Mutating an antibody against antibiotic biosynthesis monooxygenase

The target is antibiotic biosynthesis monooxygenase from Actinomycetota: MNHLRIAKYDVLKGTSKEVAEVAVGPGGILDIYRSMPGFQAYSLLEIDAITVMGITAWETHEEAEAATRAAAEWVATHLEGRIHRTSNEIGDSLFWEGVMSK

The starting antibody Fv, with heavy (HC) and light (LC) chains each numbered sequentially: VH: QVQLVQSGAEVKKPGSSVKVSCKASGYTSKSSILSWVRQAPGQGLEYLGYILAGGIYANYNEKFKGRVTITADKSTSTAYMELSSLRSEDTAVYYCARNPYYPPDPEYLNVWGQGTMVTVSS VL: DVVMTQSPLSLPVTLGQPASISCRSSQSVLSVVGINYLNWFQQRPGQSPRRLIYKASNRDSGVPDRFSGSGSGTDFTLKISRVEAEDVGVYYCMQMVQLPYTFGQGTKLEIK

Predicted structure:
Amino acid sequence: MNHLRIAKYDVLKGTSKEVAEVAVGPGGILDIYRSMPGFQAYSLLEIDAITVMGITAWETHEEAEAATRAAAEWVATHLEGRIHRTSNEIGDSLFWEGVMSK
Amino acid sequence: QVQLVQSGAEVKKPGSSVKVSCKASGYTSKSSILSWVRQAPGQGLEYLGYILAGGIYANYNEKFKGRVTITADKSTSTAYMELSSLRSEDTAVYYCARNPYYPPDPEYLNVWGQGTMVTVSS
Amino acid sequence: DVVMTQSPLSLPVTLGQPASISCRSSQSVLSVVGINYLNWFQQRPGQSPRRLIYKASNRDSGVPDRFSGSGSGTDFTLKISRVEAEDVGVYYCMQMVQLPYTFGQGTKLEIK
Repeated sequence: MNHLRIAKYDVLKGTSKEVAEVAVGPGGILDIYRSMPGFQAYSLLEIDAITVMGITAWETHEEAEAATRAAAEWVATHLEGRIHRTSNEIGDSLFWEGVMSK
Repeated sequence: QVQLVQSGAEVKKPGSSVKVSCKASGYTSKSSILSWVRQAPGQGLEYLGYILAGGIYANYNEKFKGRVTITADKSTSTAYMELSSLRSEDTAVYYCARNPYYPPDPEYLNVWGQGTMVTVSS
Repeated sequence: DVVMTQSPLSLPVTLGQPASISCRSSQSVLSVVGINYLNWFQQRPGQSPRRLIYKASNRDSGVPDRFSGSGSGTDFTLKISRVEAEDVGVYYCMQMVQLPYTFGQGTKLEIK
């Protein structure tokens, strides 16, 4: 697990749980990520009822950048006016310790 | 408010291809997940796949992989389904449909096209 | 593929009486976020299908409240509390939890 993309969003309409439902439902961003080369993992964190943080893991930095562009287009197409990205970072994982349940 | 208008009926020979269009008109289609479904005469419904608005991603029923291509042209609000290597069992009415799964918003109504009859006969 | 099995396939109902249609899936239709991606559609004679219910129990806009959906996991039911003449048609359940998305065989509702 080499490259993480981390993005934070304000939820302008609806709730964080509704955003998660859309993200993993039919035509959601999860389907797009699964189709992209280098995809390793995706999680959407509920920071609070109106704030979410998306975390994706990719084999290369370039793949994480492609994922950032795909996410931006998906949000602009499907969630325009419903969420707003407040930060976006891509970082190399210097280490990963632990196992998370599926 | 949103309408999906499909291209007209087609008669095709086995081995050829057909391309059906589906144009959205009326109110904006901000969340355009567009599905393609077919129905053989007297039969049930069969899912072919979907495309996202902007054409960045399409997902297909594996049974049709290699024969079906779904595309979209955002500038004309038109989607296309092309089925190649046609067989007589591909004779069906082909529907496009907007099938949102988002929490209800007045702008995310389920809408179906009128259907396009494709007849494959030798 | 997830096989969707409807029962009954033919449903004659007396006008004004309740009707119930069962849909069973060969695998759970519950997503990783705990949502049942199960739809119900109505197809009136000679018309395109129309969605009635989404996410197992949510009525679509403009669908009369005599229609209700229930169930979770693998067993789902569409109920019509009082059948009206306009309800004649074929009803389909559909799962959208995994590709290929699949429909039940259809249940033909007739007034008798």

All structures and binding effects here are predicted by computation, and none is measured.

Trial 1. The starting design, our first parent, takes Y to N at LC position 37 and Y to A at LC position 101. Both tyrosines rest on target P26, and LC Y37 also touches target G25 and hydrogen-bonds to the E21 backbone. Is the pair likely to make the binder stickier? Prediction: no, likely less sticky. The complex cannot be modelled reliably, but small side chains plausibly leave the proline without the cover that two rings provide.

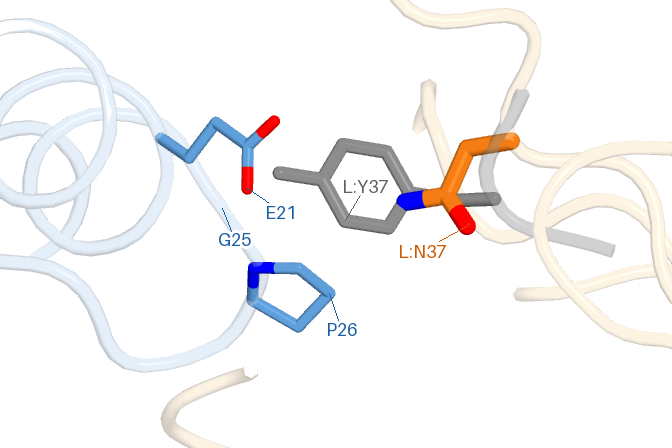
Y to N at LC position 37, with the old side chain gray, the new one orange, and target E21, G25 and P26 blue. In every panel, a dashed line is a polar contact in that particular model; the text follows the consensus of the predictions, so the two can differ.

Trial 2. HC L52 sits against target G27, I32 and H78. What is the expected effect of L to H at HC position 52? Prediction: it is expected to diminish binding. No dependable structure emerges, though a polar ring may be a poor substitute for leucine beside the greasy target I32.

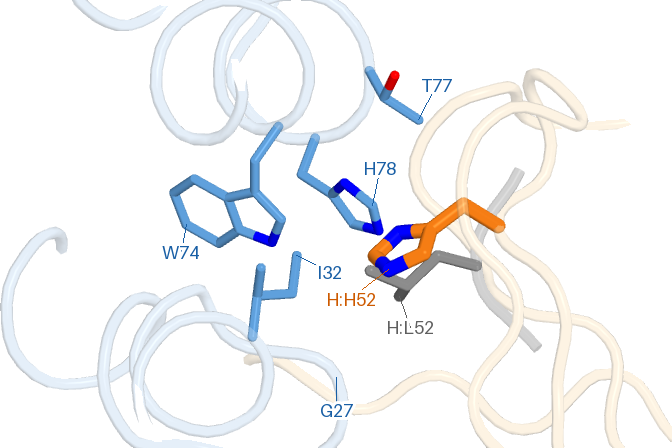
L to H at HC position 52, with target G27, I32 and H78.

Trial 3. HC A53 grazes target T77 and H78, while HC D105 forms a salt bridge with target K13. After A to V at HC position 53 and D to E at HC position 105, does the antibody bind more or less avidly? Prediction: apparently neither. Valine stays marginal and glutamate finds no steady partner. HC Y50 loses its hydrogen bond to target D31, while LC Y101 gains one to the target G27 backbone, perhaps compensating.

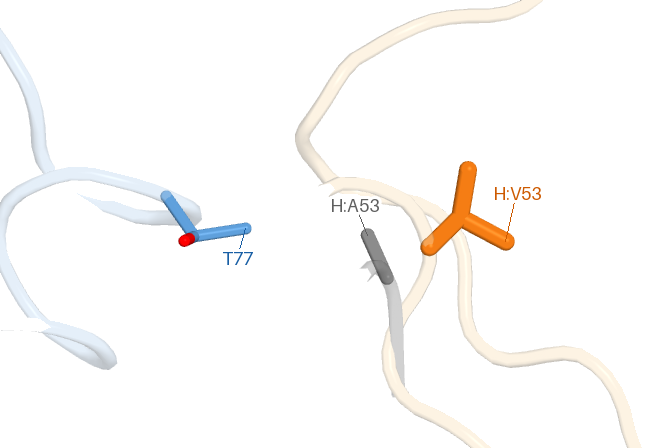
A to V at HC position 53, with target T77.

Trial 4. HC Y57 touches target I32 and S35 and hydrogen-bonds to the D31 backbone, and HC Y102 leans on target V22. With Y to H at HC position 57 and Y to L at HC position 102, does the variant bind less or more avidly than the parent? Prediction: about equally avidly. Histidine keeps only target I32 and leucine just brushes target R82, suggesting that neither tyrosine is indispensable.

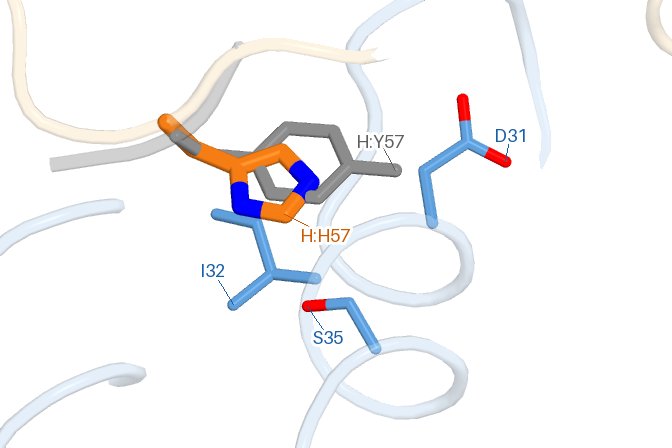
Y to H at HC position 57, with target D31, I32 and S35.

Trial 5. The same tyrosines, which cover target D31, I32, S35 and V22, change again. Are Y to K at HC position 57 and Y to S at HC position 102 likely to make the binder stickier? Prediction: no, likely far less sticky. The binding geometry is uncertain. Compared with histidine and leucine, a flexible charge and a tiny polar group may offer too little packing surface.

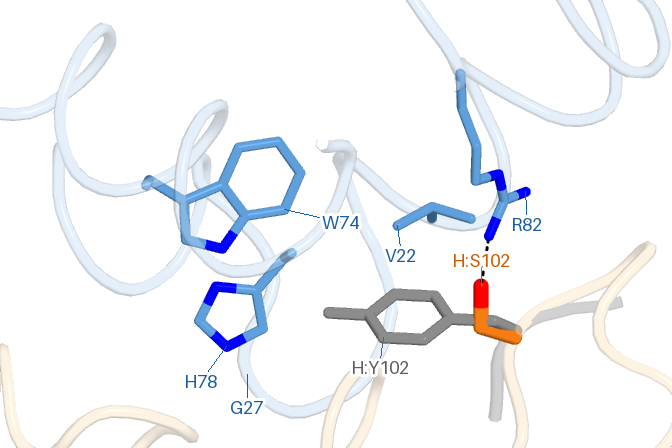
Y to S at HC position 102, with target V22, H78 and R82.

Trial 6. HC Y102 and LC V33 touch target V22 and V24, respectively. What should we expect from Y to D at HC position 102 with V to Y at LC position 33? Prediction: diminished binding. There is no trustworthy structure to inspect. A charge beside target V22 or crowding at V24 could be responsible.

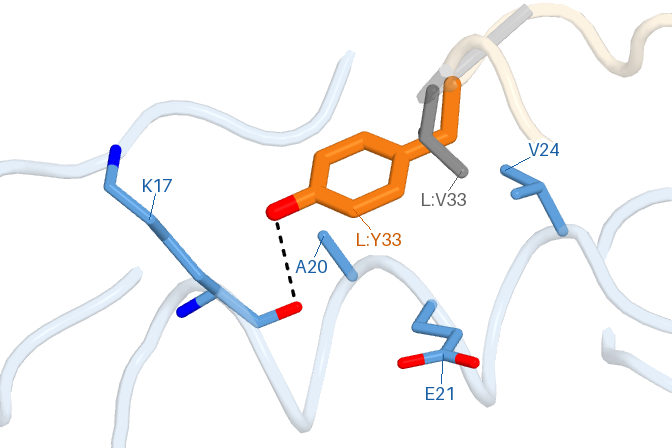
V to Y at LC position 33, with target A20, E21 and V24.

Trial 7. HC Y101, in the third heavy-chain binding loop, lies against target P26. After Y to I at HC position 101, does the antibody bind more or less avidly? Prediction: more avidly, it seems. Isoleucine settles against target G27 and H78, and HC S31 now reaches that histidine too. The compact, branched side chain probably allows a closer fit. This variant becomes the parent.

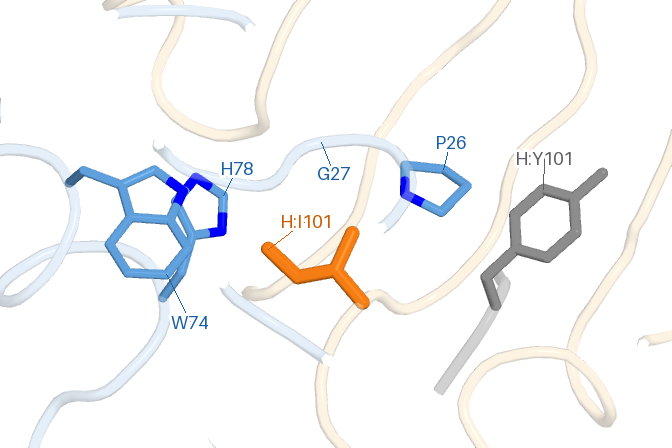
Y to I at HC position 101, with the old binder overlaid on the new pose beside target P26, G27, W74 and H78.

Trial 8. HC S32 skims target H78, and LC I35 rests on target E21. How does a variant with S to Y at HC position 32 and I to T at LC position 35 compare with the parent? Prediction: it binds more avidly, and both mutations carry forward. The tyrosine remains peripheral, while threonine hydrogen-bonds to target E21, which LC V33 also meets. HC K30 gains a salt bridge to target E80, and the HC A53 backbone bonds to target H78. These polar contacts may explain the gain, but neither mutation can claim it alone.

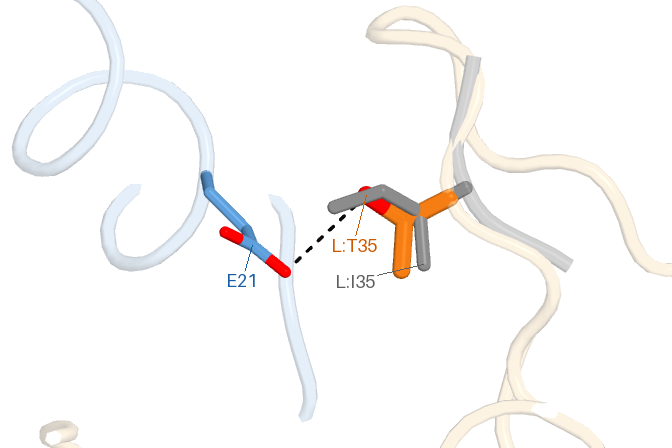
I to T at LC position 35, with target E21.

Trial 9. HC L52 contacts target G27, I32 and H78, and HC I56 contacts target E73. Are L to F at HC position 52 and I to K at HC position 56 likely to make the binder stickier? Prediction: no, likely less sticky. Lysine adds a salt bridge to target E73, but phenylalanine trades target H78 for W74, and HC A53 loses its backbone bond to that histidine. The disturbance may outweigh the new charge pair.

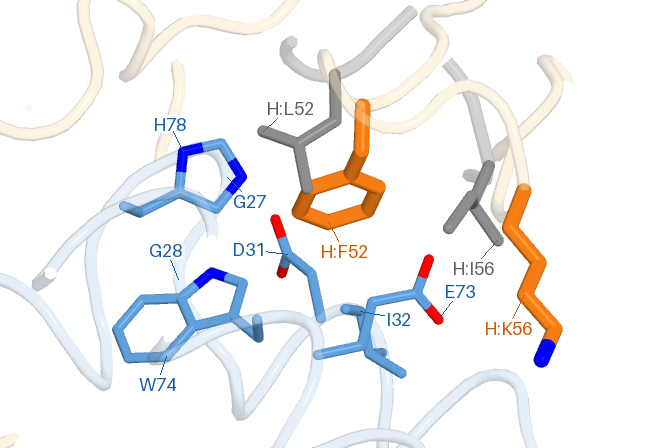
L to F at HC position 52 and I to K at HC position 56, with target I32, E73, W74 and H78.

Trial 10. HC S31 hydrogen-bonds to target H78, while LC Y101 now only grazes target P26, G27 and D31. What is the expected effect of S to Q at HC position 31 with Y to W at LC position 101? Prediction: essentially none. Glutamine touches target H78 without the bond, and HC L52 loses contact there. Tryptophan's packing on target P26, with extra contacts from HC Y50 and Y57, may balance those losses.

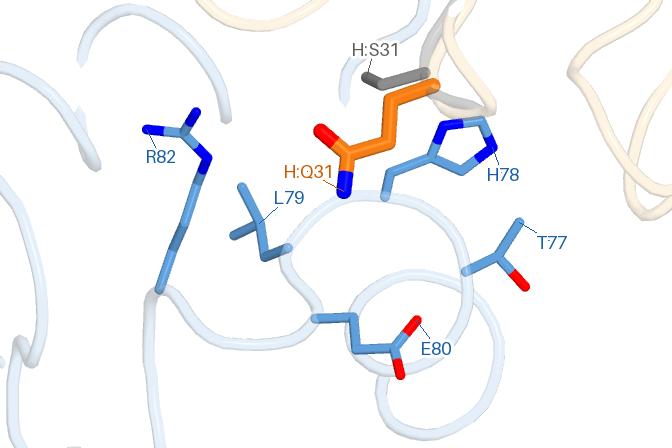
S to Q at HC position 31, with target T77, H78 and E80.

Trial 11. LC S31 makes only glancing contact with target V24. After S to Y at LC position 31, is binding more or less avid? Prediction: less avid, it seems. Tyrosine lies against target V24 and hydrogen-bonds to target R34, so the contacts do not explain the decline.

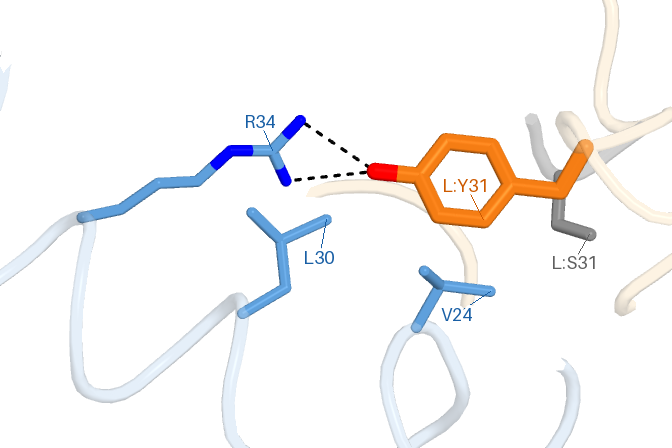
S to Y at LC position 31, with target V24, L30 and R34.

Trial 12. HC N99 has no lasting target contact, whereas HC Y102 now touches target V22, L79 and R82, hydrogen-bonding to the last. With N to A at HC position 99 and Y to L at HC position 102, does the variant bind less or more avidly than the parent? Prediction: more avidly, and it becomes the parent. Leucine retains only the packing on target R82. HC I56 gains target T77, while HC L52 and A53 lose their hold on target H78. The contacts offer no clear explanation, though the pair might favor a better loop shape.

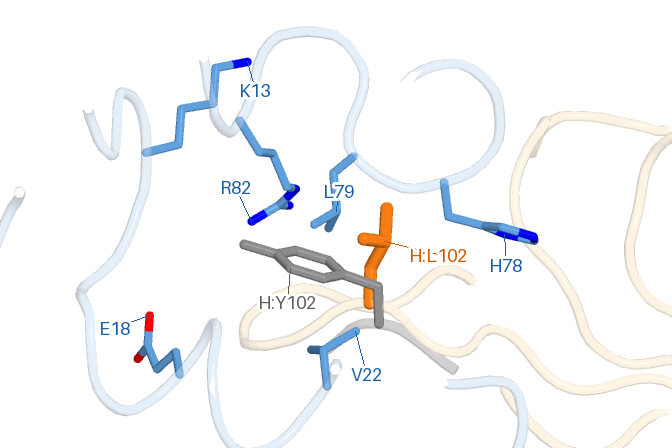
Y to L at HC position 102, with target V22, L79 and R82.

Trial 13. HC I101 sits on target G27 and H78, and LC M96 on target P26. Are I to Y at HC position 101 and M to Y at LC position 96 likely to make the binder stickier? Prediction: no, likely far less sticky. Yet both tyrosines keep those contacts, and HC Y101 adds hydrogen bonds to target W74 and the G27 backbone. Excess bulk is a possible cause, consistent with trial 7, although the LC mutation may contribute.

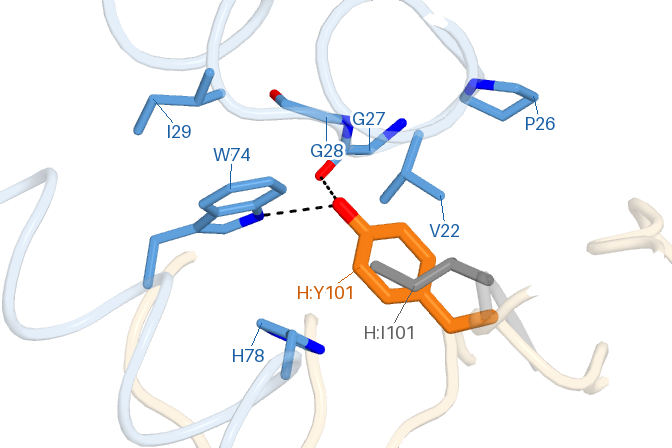
I to Y at HC position 101, with target G27, W74 and H78.

Trial 14. HC P104 has no stable target partner, and LC T35 hydrogen-bonds to target E21. What should P to D at HC position 104 and T to I at LC position 35 do to binding? Prediction: they are expected to enhance it, and both carry forward. Aspartate forms a salt bridge with target R82, while the restored isoleucine touches target E21 without bonding. HC Y50 bonds to target D31 and HC L102 reaches target V22. The charge pair is a plausible cause, though it is not tested alone.

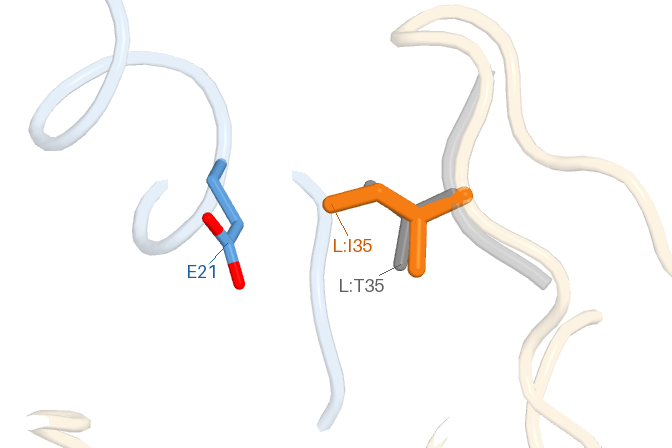
T to I at LC position 35, with target E21.

Trial 15. HC A53 skims target T77 and H78, and HC D104 pairs with target R82. After A to V at HC position 53 and D to Q at HC position 104, does the antibody bind more or less avidly? Prediction: far less avidly, it seems. The salt bridge disappears, HC I56 loses target E73 and W74, and HC I101 loses target G27. Valine stays marginal and is tolerated in trial 3, so the missing charge is the likelier cause.

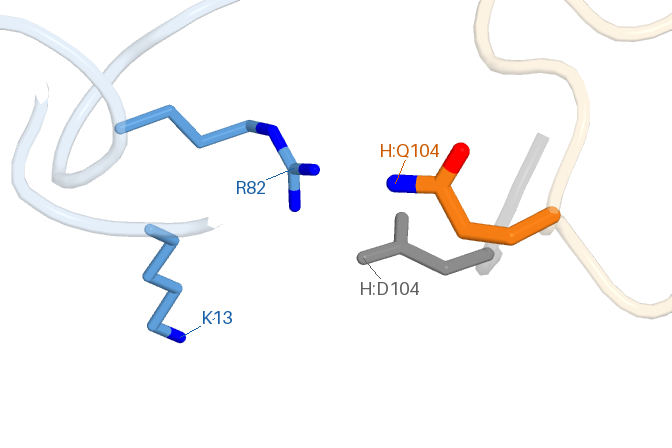
D to Q at HC position 104, with target K13 and R82.

Trial 16. HC I33 rests on target P26, and HC A53 lies at the edge of target T77 and H78. How does a variant with I to Q at HC position 33 and A to S at HC position 53 compare with the parent? Prediction: it binds about equally avidly. Glutamine keeps the proline contact and serine hydrogen-bonds to target H78, while HC Y50 loses its bond to target D31. The parent stays.

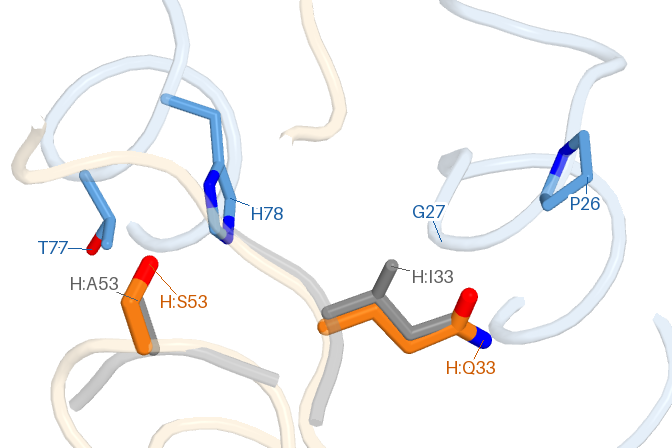
I to Q at HC position 33 and A to S at HC position 53, with target P26 and H78.

Trial 17. Is I to Q at HC position 33 alone, replacing the isoleucine on target P26, likely to make the binder stickier? Prediction: no, likely unchanged. Again the proline contact survives and the HC Y50 bond goes. Glutamine's carbon stem probably stands in for isoleucine, and the serine in trial 16 seems to add little.

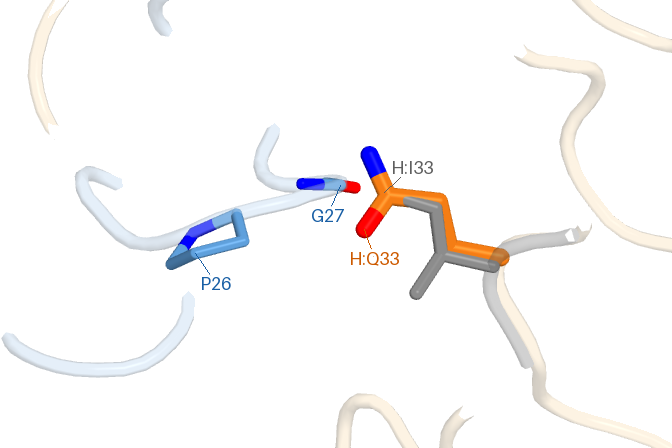
I to Q at HC position 33, with target P26 and G27.

Trial 18. HC A53 brushes target T77 and H78, and LC M96 covers target P26. What is the expected effect of A to S at HC position 53 with M to Q at LC position 96? Prediction: little or none. Serine bonds to target H78, glutamine holds the proline, and HC P103 meets target V22. HC Y50 loses its bond to target D31, possibly cancelling any gain.

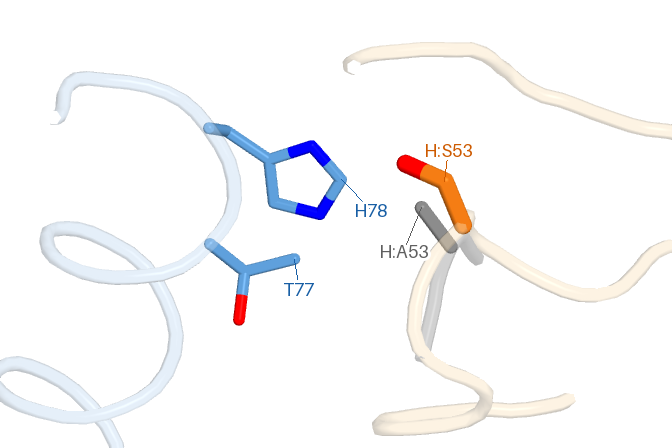
A to S at HC position 53, with target T77 and H78.

The best design overall comes from trial 14, with a confidently modelled interface and far better predicted binding than the start. Its LC is back to the original, and its HC carries S to Y at position 32, N to A at 99, Y to I at 101, Y to L at 102 and P to D at 104.

Its sequence is: VH: QVQLVQSGAEVKKPGSSVKVSCKASGYTSKSYILSWVRQAPGQGLEYLGYILAGGIYANYNEKFKGRVTITADKSTSTAYMELSSLRSEDTAVYYCARAPILPDDPEYLNVWGQGTMVTVSS VL: DVVMTQSPLSLPVTLGQPASISCRSSQSVLSVVGINYLNWFQQRPGQSPRRLIYKASNRDSGVPDRFSGSGSGTDFTLKISRVEAEDVGVYYCMQMVQLPYTFGQGTKLEIK

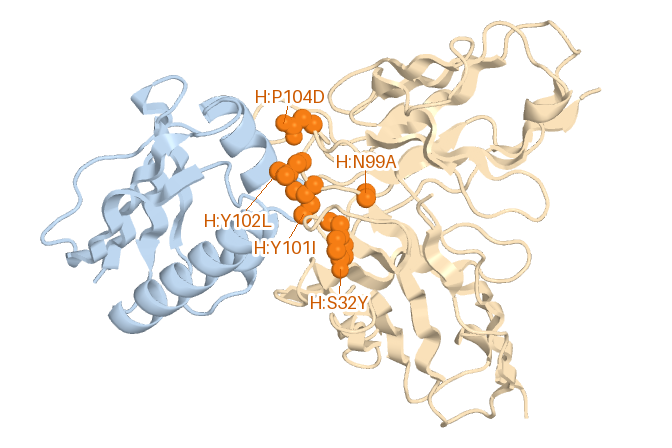
The final complex, with the target pale blue, the binder pale orange and side chains that differ from the start as orange spheres.

What does this target want? The predictions favor a binder that wraps the target's G25 to G27 loop. HC I33, LC Y37 and LC M96 surround target P26, with glutamine tolerated at HC 33 or LC 96. Target G27 suits medium aliphatic side chains: leucine at HC 52 and isoleucine at HC 101, the one gain traced to a single mutation. Beside target R82, the favored combination is leucine at HC 102 and a negatively charged aspartate at HC 104.

Around that core, the best model has LC V32 and V33 on target V24, LC Y37 and K55 bonding to target E21, HC S31 to target H78, and HC Y50 to target D31. HC I56 and Y57 cover the neighboring helices.

The predictions disfavor shrinking LC Y37 and Y101 together, or putting tyrosine at HC 101 or LC 31. Variants with a ring at HC 52, serine or aspartate at HC 102, or glutamine at HC 104 also fare worse, though most carry a second mutation. An extra hydrogen bond or salt bridge does not reliably improve predicted binding, and a side chain's fit appears to matter at least as much.